# An antibody Fv against a DUF6916 domain

The starting design was an antibody Fv whose loops lay across several strands of the target and the loops beside them. The target was a DUF6916 domain-containing protein from unclassified Acidobacteriota, possibly represented here by a single domain. All structures and binding effects described here were computed, not measured.

Target: MTERLEKAAFAENLNTKFLLRPDDEHIIELELTKIREVESEPDHEQFALVFHGPANVYLPQRIYPLEHERMGAISLFLVPTGRGENGFIYEAVFNRFIK

Starting design: VH: EVKLVESGGGLVKPGGSLKLSCAASGFTLSQYEMSWIRQTPEKRLEWVATILAYSSTTYYPDSVKGRFTISKDNARNTLYLQMSSLRSGDTALYYCTRHDFGEVYEMVWGQGTTVTVSS VL: DVLMTQTPLSLPVSLGDQASISCRSSQSLLVLFGENLLEWYLQKPGQSPKLLIYKASNRLSGVPDRFSGSGSGTDFTLKISRVEAEDLGVYYCFQDLKLPLTFGSGTKLEIK

Co-folded model of the target and the binder:
């Protein structure tokens, strides 16, 4: 279920919600709002997924297990990069070897 | 070393315009949320504008919305604040700030540039 | 808007005294999983503000251990166990949880 970590697969799921369940009492919704190109070495492809989080939630930098209706279970390293109007903004950077 | 250097302040009459610059070094400006924060003559600190990391999305308080525009030039690693329709209440020391939301939850400040709005 | 109320506005001390500064927010600064998004800054005369304490209680590397932050939710305290001359200046609390970003009015720490 996690084999579809291609940039194109995420692009098909822009503006959809990825769920984090840190415990039995909480569901945190992270909305994938943008995929940003990242400049990289010639033998690599890099892109960043941009997520908007909910109000009153701050996720420290670490790996989070996310669930998505179409893409299944996906573990992402999320880094908080900003504070938007309604919650924090997080990025997950992918670095893919293409040789 | 992270460094922020503001410039472009000065004396301006009410209704006038002024553009502030903030030269960043030691980091890539586009990778961070950046803001302008001003300090009034009464020593109060007021948020003025924010521009998001990797984005052109901006936010302003009502007091300056429509009059001030924050922008950046990634090639020059420089942040700007375009101010128009200036009022005496805009007199302040204007700081450029870099925001870090990681393990050390920190705002880094420049030295400031003074704007005086007076007849 | 999150109103940040600092007391006192002026705090005269003798060197070696303990100093205590209060910051109260009109809304909780506690986020899920226990962090409080409250910072303390010191502005020394002629300088820009410099971070002392982040997330309510964590000292920035290089800040002396005589500084400590405490509190949660809406009520926060900065303490200086033994005031030294280099500690003089204006202290500000700051919240970066909600727009507009807001600061306390400042507390001037000065020698009697």
């Amino acid at each position: 279920m996690t084999e579809r970590l291609e940039k194109a697969a995420f692009a098909e799921n822009l503006n959809t919600k990825f769920l984090l369940r840190p415990d039995d009492e909480h569901i945190i919704e992270l909305e994938l709002t943008k995929i940003r190109e990242v400049e990289s070495e010639p033998d690599h492809e890099q892109f960043a997924l941009v997520f908007h989080g909910p109000a009153n939630v701050y996720l420290p930098q670490r790996i989070y297990p996310l669930e998505h209706e179409r893409m299944g279970a996906i573990s992402l390293f999320l880094v908080p990069t900003g504070r938007g109007e309604n919650g924090f903004i997080y990025e997950a950077v992918f670095n893919r070897f293409i040789k | 070393e992270v460094k922020l250097v503001e410039s472009g302040g000065g004396l301006v009459k009410p209704g006038g315009s002024l553009k502030l610059s903030c030269a960043a070094s030691g980091f890539t400006l586009s990778q961070y949320e950046m803001s302008w924060i001003r300090q009034t003559p009464e020593k109060r600190l007021e948020w003025v504008a924010t521009i998001l990391a990797y984005s052109s999305t901006t936010y302003y308080p009502d007091s300056v919305k429509g009059r001030f525009t924050i922008s950046k030039d990634n090639a020059r690693n420089t942040l700007y604040l375009q101010m128009s329709s200036l009022r005496s209440g805009d007199t302040a020391l204007y700081y450029c700030t870099r925001h870090d939301f990681g393990e050390v939850y920190e705002m880094v400040w420049g030295q400031g540039t003074t704007v005086t709005v007076s007849s | 808007d999150v109103l940040m109320t600092q007391t006192p506005l002026s705090l005269p001390v003798s060197l070696g005294d303990q100093a205590s500064i209060s910051c109260r927010s009109s809304q909780s600064l506690l986020v899920l999983f226990g962090e409080n998004l409250l910072e303390w800054y010191l502005q020394k005369p002629g300088q820009s503000p410099k971070l002392l304490i982040y997330k309510a209680s964590n000292r920035l590397s290089g800040v002396p251990d005589r500084f400590s932050g405490s509190g949660s939710g809406t009520d926060f305290t900065l303490k200086i166990s033994r005031v030294e001359a280099e500690d003089l200046g204006v202290y500000y609390c700051f919240q970066d949880l909600k727009l507009p970003l807001t600061f306390g009015s400042g507390t001037k720490l000065e020698i009697k």

Numbering is sequential along each chain. Binder residues are marked HC (heavy chain) or LC (light chain), and unmarked residues belong to the target.

In CDR-H3, HC F101 lay against the strand from P80 to R83 and against F88, while the backbones of HC F101 and HC G102 hydrogen-bonded to Y58. HC E33 and CDR-L3 gathered around R83. CDR-H2 reached R36, G84, E85, I89 and E91, and CDR-L1 covered P22, H26, I28 and the loop from N56 to Y58. Each design was compared with the best sequence so far, called the parent sequence.

## The strand from P80 to G84

In terms of binding the target, HC A53Q with LC L37T was predicted to be inferior to the parent sequence. The longer glutamine in CDR-H2 only grazed T81, G82, R83 and I89. In CDR-L1, the small, polar threonine rested on Y58, whereas leucine had rested on F88. The pose shifted, and HC L52 left I89 for R83 and G84. Either change could have disturbed the fit.

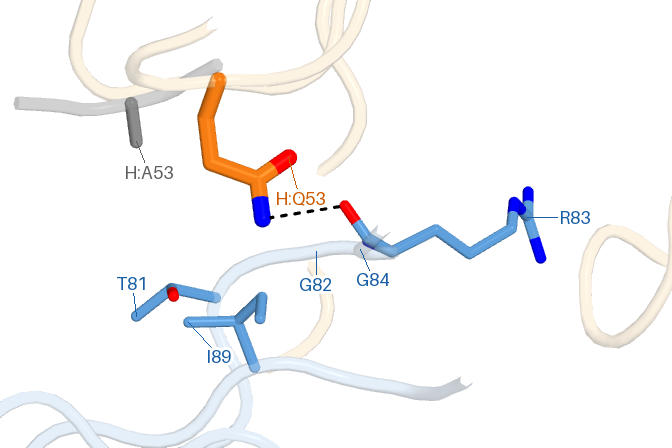
HC A53Q near target T81, G82, R83 and I89, with the old side chain gray, the new one orange and target residues blue. Only one of the repeated predictions is pictured each time, with dashes for its possible hydrogen bonds; only those that persist from model to model count as bonds in the text.

All told, the variant with HC F101L and LC V31I was predicted to bind more weakly. Leucine kept the backbone hydrogen bond to Y58 but packed only on P80, suggesting that it could not cover the strand as the flat ring had. The isoleucine in CDR-L1 kept N56 but lost V57 and Y58, and HC G102 lost its bond to Y58.

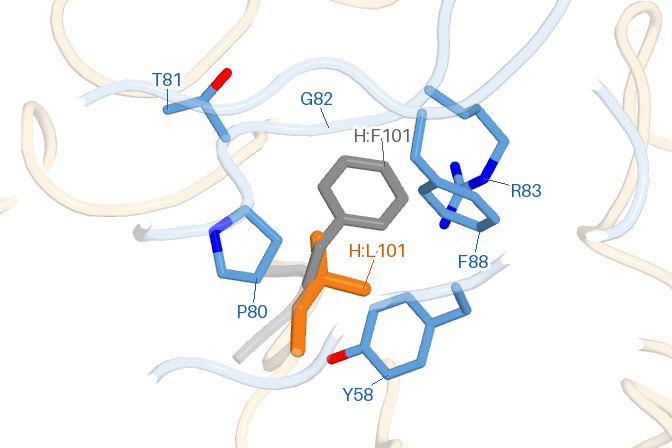
HC F101L beside target Y58, P80 to R83 and F88.

Predicted affinity for LC D96I with LC L99E was severely compromised. In CDR-L3, the aspartate had formed a salt bridge and a backbone hydrogen bond with R83, and the leucine had packed against that arginine. The variant could not be placed reliably on the target, so its contacts are unknown. Exchanging the polar and hydrophobic roles of these positions may have left R83 poorly accommodated.

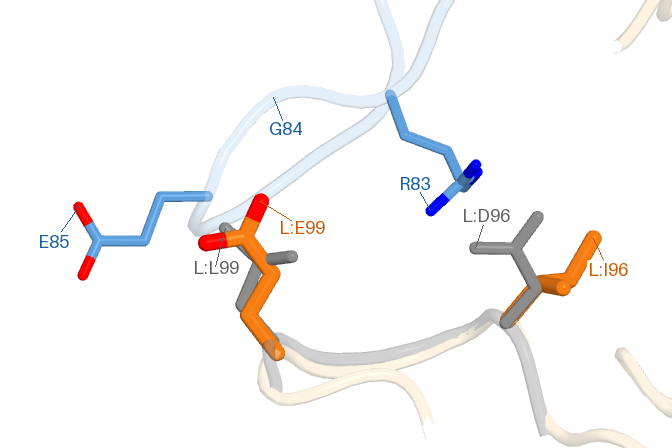
LC D96I and LC L99E near target R83, G84 and E85.

HC Y105M with LC D96N was predicted to make the binder superior to the parent sequence. The flexible methionine in CDR-H3 packed on Y58 and F88, as tyrosine had. Asparagine replaced the salt bridge to R83 with a hydrogen bond, and LC L99 lost its packing there. These contacts do not explain the gain, but they suggest that LC position 96 needed no charge. Both changes were carried forward.

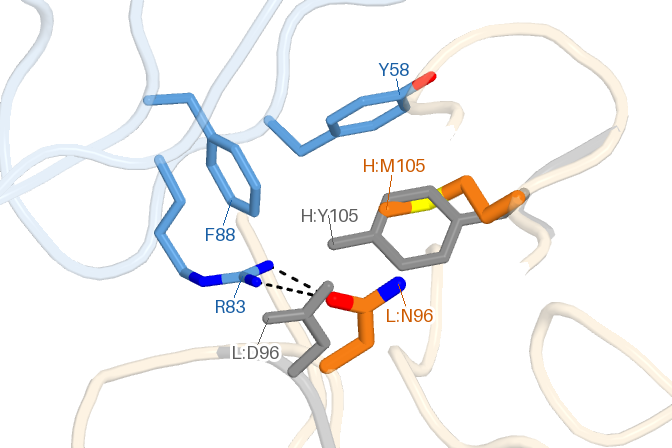
HC Y105M and LC D96N with target Y58, R83 and F88.

## The heavy-chain loops

Overall, the design with HC Y54R and HC F101W bound more weakly in the prediction. Tyrosine had packed on R36 and E91; arginine formed a salt bridge with E91 but brought its positive charge close to R36. Tryptophan retained the phenylalanine's contacts, although HC M105 lost F88. Charge repulsion or crowding by the larger ring could have been responsible.

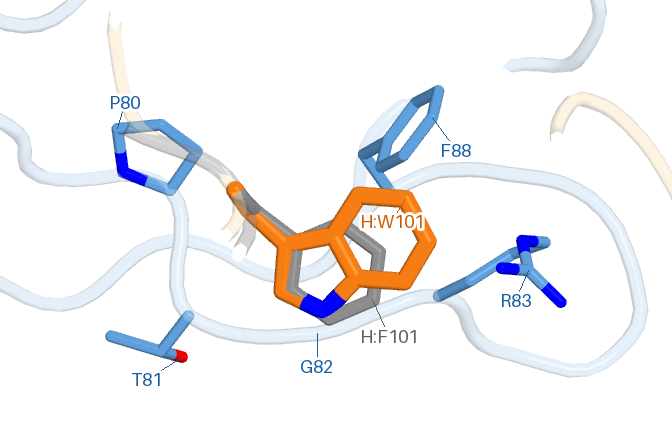
HC F101W against target P80 to R83 and F88.

Predicted affinity for HC E33Q with HC Y54G was essentially unaltered. Glutamine in CDR-H1 kept the hydrogen bond to the R83 backbone but gave up the salt bridge that glutamate made in the parent sequence. Glycine lost the packing on R36 and E91, while the LC L97 backbone gained a bond to R83. Either the lost contacts mattered little or the effects offset each other. Neither change was kept.

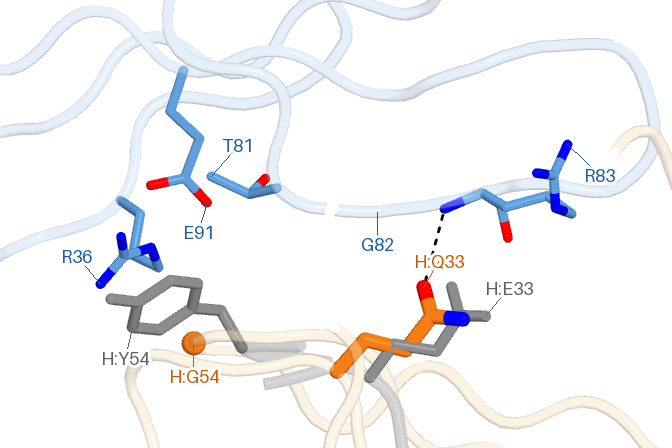
HC E33Q and HC Y54G with target R36, R83 and E91.

For target binding, HC F101L with HC G102N was modelled as inferior to the parent sequence. Leucine held P80, T81 and G82 but fell short of R83 and F88. Asparagine packed on and hydrogen-bonded to Q61, but the glycine's backbone bond to Y58 was gone. CDR-H2 also traded contacts with K34, R36 and E85 for T81 and G82. The new contacts apparently did not repay the losses.

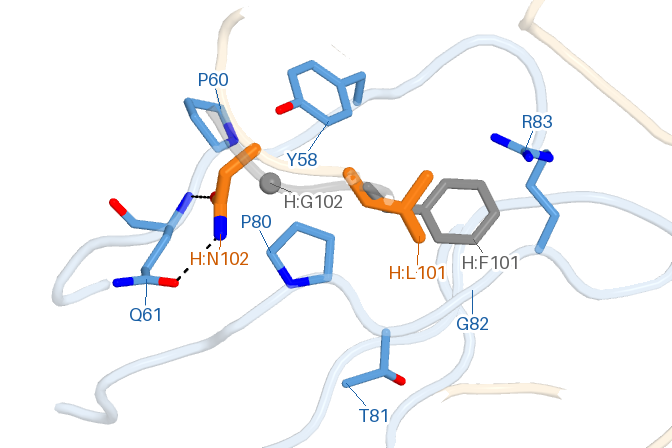
HC F101L and HC G102N with target Y58, Q61 and P80 to R83.

The variant with HC L52I and HC Y54F was expected to bind the target more weakly. Leucine had packed on I89, whereas isoleucine, which branches closer to the backbone, only brushed I89 and R83. Phenylalanine preserved the tyrosine's contacts with K34, R36 and E91. The lost hydrophobic packing is the more visible explanation, though the missing hydroxyl could also have contributed.

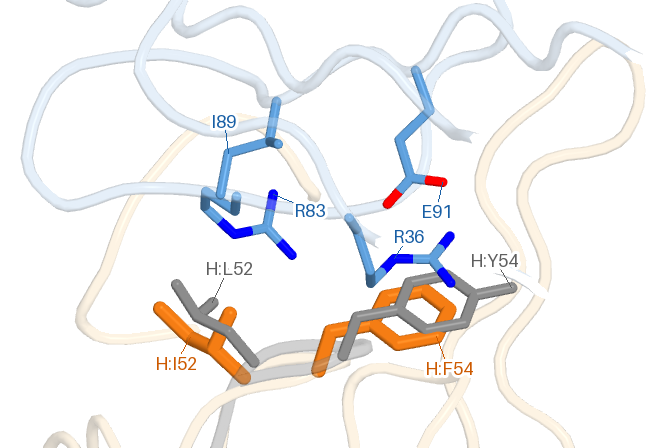
HC L52I and HC Y54F near target R36, R83, I89 and E91.

With HC L52I and HC F101I, predicted affinity was severely compromised. HC I52 again made little contact with I89. HC I101 kept the backbone bond to Y58 and packed on P80, G82 and F88, but lost T81 and R83. Thinner packing at both sites probably outweighed the new contacts of LC L37 with Y58 and LC L99 with R83.

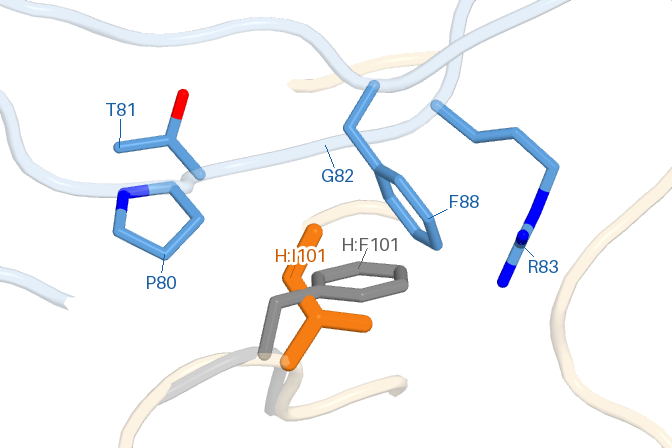
HC F101I against target P80 to R83 and F88.

## Around R83 and the Y58 loop

LC N96T with LC L97I left the binder inferior to the parent sequence in predicted binding. Threonine still hydrogen-bonded to R83, and isoleucine, like leucine, only skimmed the target. The losses lay elsewhere: HC F101 and LC K55 lost their links to Y58, and HC Y54 its bond to K34. Adjacent β-branched residues may have reshaped CDR-L3, but the local contacts do not explain the result.

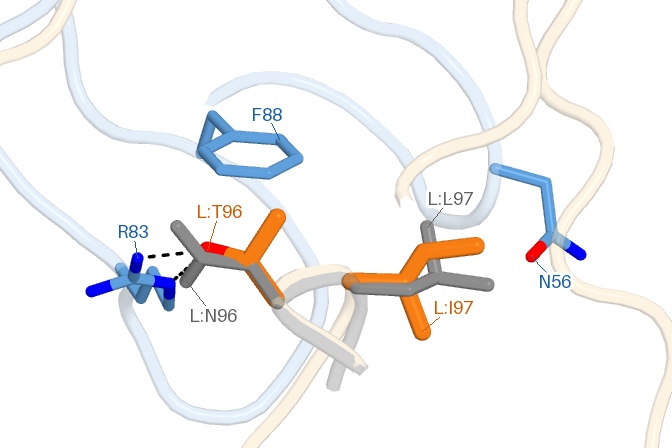
LC N96T and LC L97I near target N56, R83 and F88.

All told, the variant with LC K55R and LC L101I was predicted to bind far more weakly. The lysine in CDR-L2 had packed on Y58, but arginine found no lasting contact despite carrying the same charge. LC position 101 stayed at the fringe of R83. Contacts with K34, G84 and V57 were also lost elsewhere. Lysine's slimmer chain may have suited Y58 better, though the large drop is only partly explained.

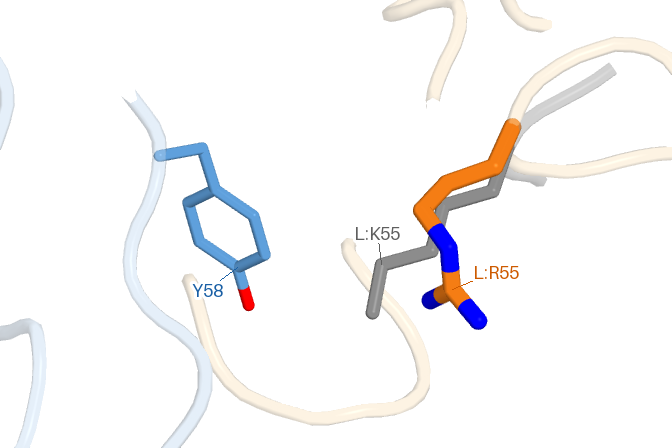
LC K55R beside target Y58.

Computed affinity for HC Y54A with LC V31Q was compromised. Alanine could not reach R36 or E91. Glutamine packed on Y58 and hydrogen-bonded to its backbone, but gave up valine's contacts with N56 and V57. Neighboring LC L32 lost I28, V57 and its backbone bond to N56, while LC F33 gained P60 and Y64. Since HC Y54G had been tolerated in another pairing, the rearranged CDR-L1 seems the likelier cause.

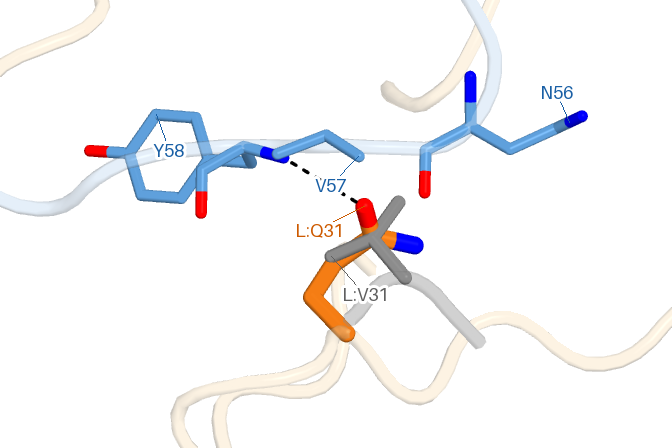
LC V31Q against target N56, V57 and Y58.

In terms of binding, HC F101D with HC G102Y was predicted to be far inferior to the parent sequence. Aspartate made no stable contact. The new tyrosine kept the backbone bond to Y58 and took over P80, T81, G82 and F88, while HC L52 lost I89. A ring supplied from the next position apparently could not rescue the fit, perhaps because it displaced the loop or left the charged aspartate without a partner.

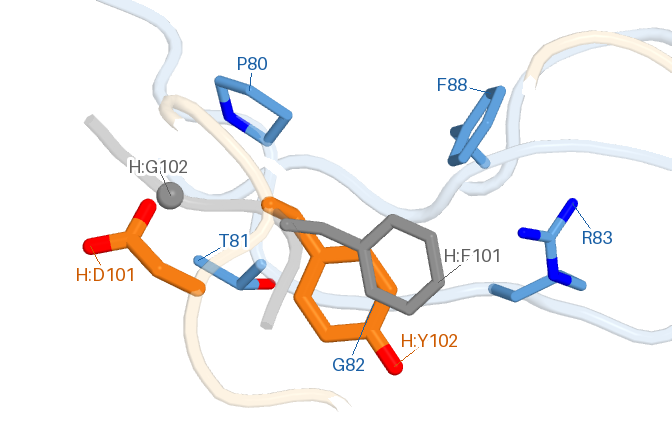
HC F101D and HC G102Y with target P80 to R83 and F88, the old binder overlaid on the new pose.

## The CDR1 loops and their neighbors

Taken together, HC E33Q and LC F33M were predicted to bind the target more strongly. Glutamine again kept the hydrogen bond to the R83 backbone without the salt bridge. Methionine retained the phenylalanine's packing on P22 and L59 but released I28, and LC L37 gained Y58. The flexible side chain may have let CDR-L1 settle better, although neither change was tested alone. Both entered the parent sequence.

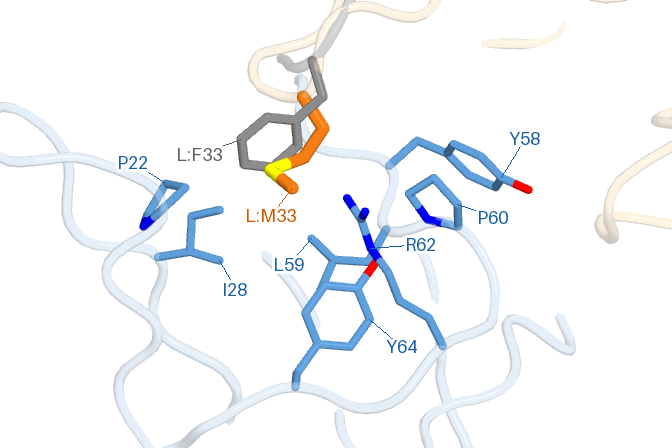
LC F33M near target P22, I28 and L59.

Predicted affinity for LC L32I with LC L97N was about unchanged. Isoleucine kept H26, V57 and the backbone bond to N56, but lost I28. Asparagine hydrogen-bonded to N56 and, through its backbone, to R83, where leucine had hardly made contact. LC N96 lost its own bond to R83, so gains and losses plausibly balanced. The parent sequence was retained.

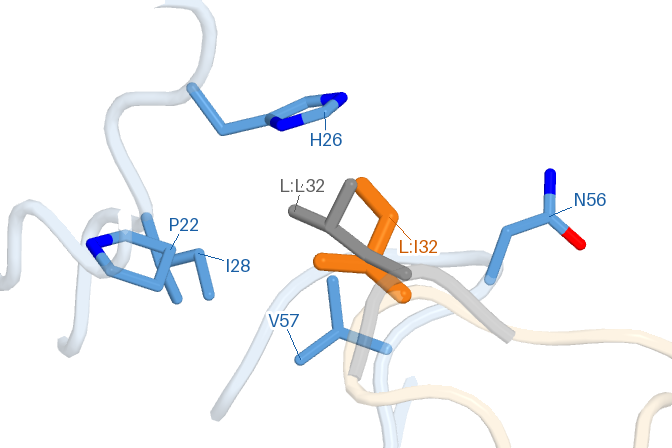
LC L32I near target H26, I28, N56 and V57.

HC Q33Y with HC Y54N left the binder on par with the parent sequence in modelled binding. In place of glutamine's bond to the R83 backbone, tyrosine packed on G82 and R83 and hydrogen-bonded to the arginine. Asparagine still packed on R36 and now hydrogen-bonded to E91. Both sites seemed to accept another neutral, polar partner, but the changes were not carried forward.

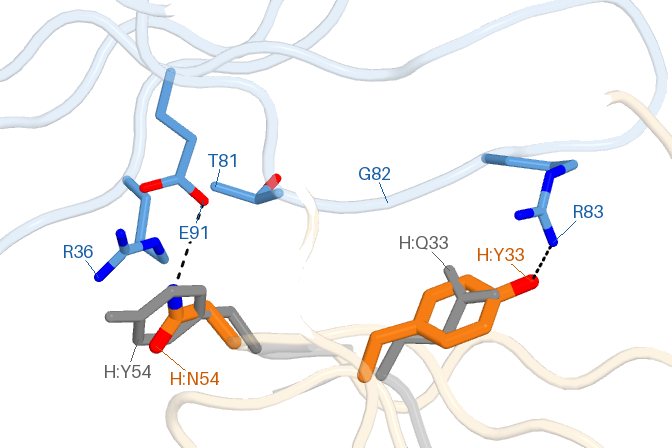
HC Q33Y and HC Y54N with target R36, G82, R83 and E91.

The variant with HC Y59D and LC L37Y was predicted to bind far more weakly. The CDR-H2 tyrosine had packed on G84 and E85; aspartate lost that packing and placed a negative charge near E85. LC Y37 kept Y58 but lost F88, while LC E35 and LC K55 both lost Y58. Repulsion and crowding around Y58 are both plausible causes.

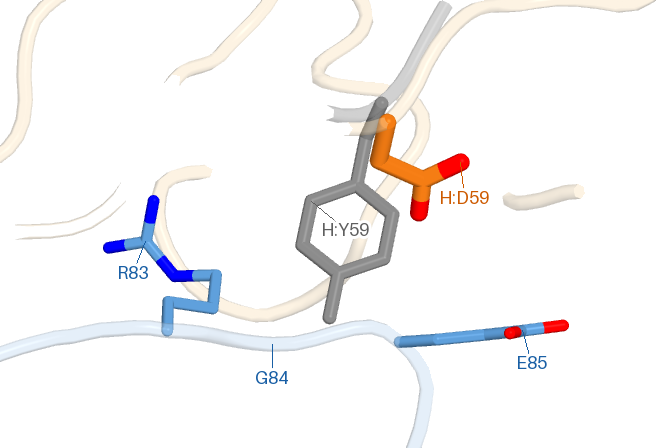
HC Y59D near target R83, G84 and E85.

## The interface as a whole

The best design carried HC E33Q, HC Y105M, LC F33M and LC D96N. It was predicted to bind far better than the starting design, with a confidently modelled interface.

Final design: VH: EVKLVESGGGLVKPGGSLKLSCAASGFTLSQYQMSWIRQTPEKRLEWVATILAYSSTTYYPDSVKGRFTISKDNARNTLYLQMSSLRSGDTALYYCTRHDFGEVMEMVWGQGTTVTVSS VL: DVLMTQTPLSLPVSLGDQASISCRSSQSLLVLMGENLLEWYLQKPGQSPKLLIYKASNRLSGVPDRFSGSGSGTDFTLKISRVEAEDLGVYYCFQNLKLPLTFGSGTKLEIK

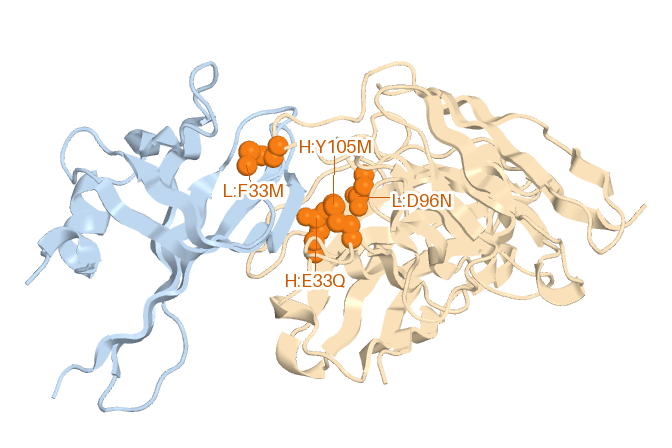
The final complex, with the target pale blue, the binder pale orange and side chains that differ from the start as orange spheres.

Because changes came in pairs, preferences at single positions remain inferences. The predictions favor phenylalanine at HC 101, covering P80 to R83 and F88, followed by glycine at HC 102, with both backbones bonded to Y58. Every design that replaced this phenylalanine fared worse. Around Y58 and F88, they favor nonpolar packing from HC M105, LC V31, LC L37 and the chain of LC K55. LC L32 and LC M33 extend the hydrophobic contact to V57, P22 and L59, while HC L52 covers I89.

At R83, the predictions favor hydrogen-bonding partners at HC 33 and LC 96, and neutral amides served without salt bridges. HC 54 appeared more permissive, though arginine beside R36 is suspect. The predictions argue against acidic residues at HC 101 or at HC 59 beside E85, and against a hydrophobic LC 96 paired with an acidic LC 99. They also discourage assuming that similar side chains are interchangeable, since designs with isoleucine at HC 52 or LC 31, or arginine at LC 55, all lost packing and predicted affinity.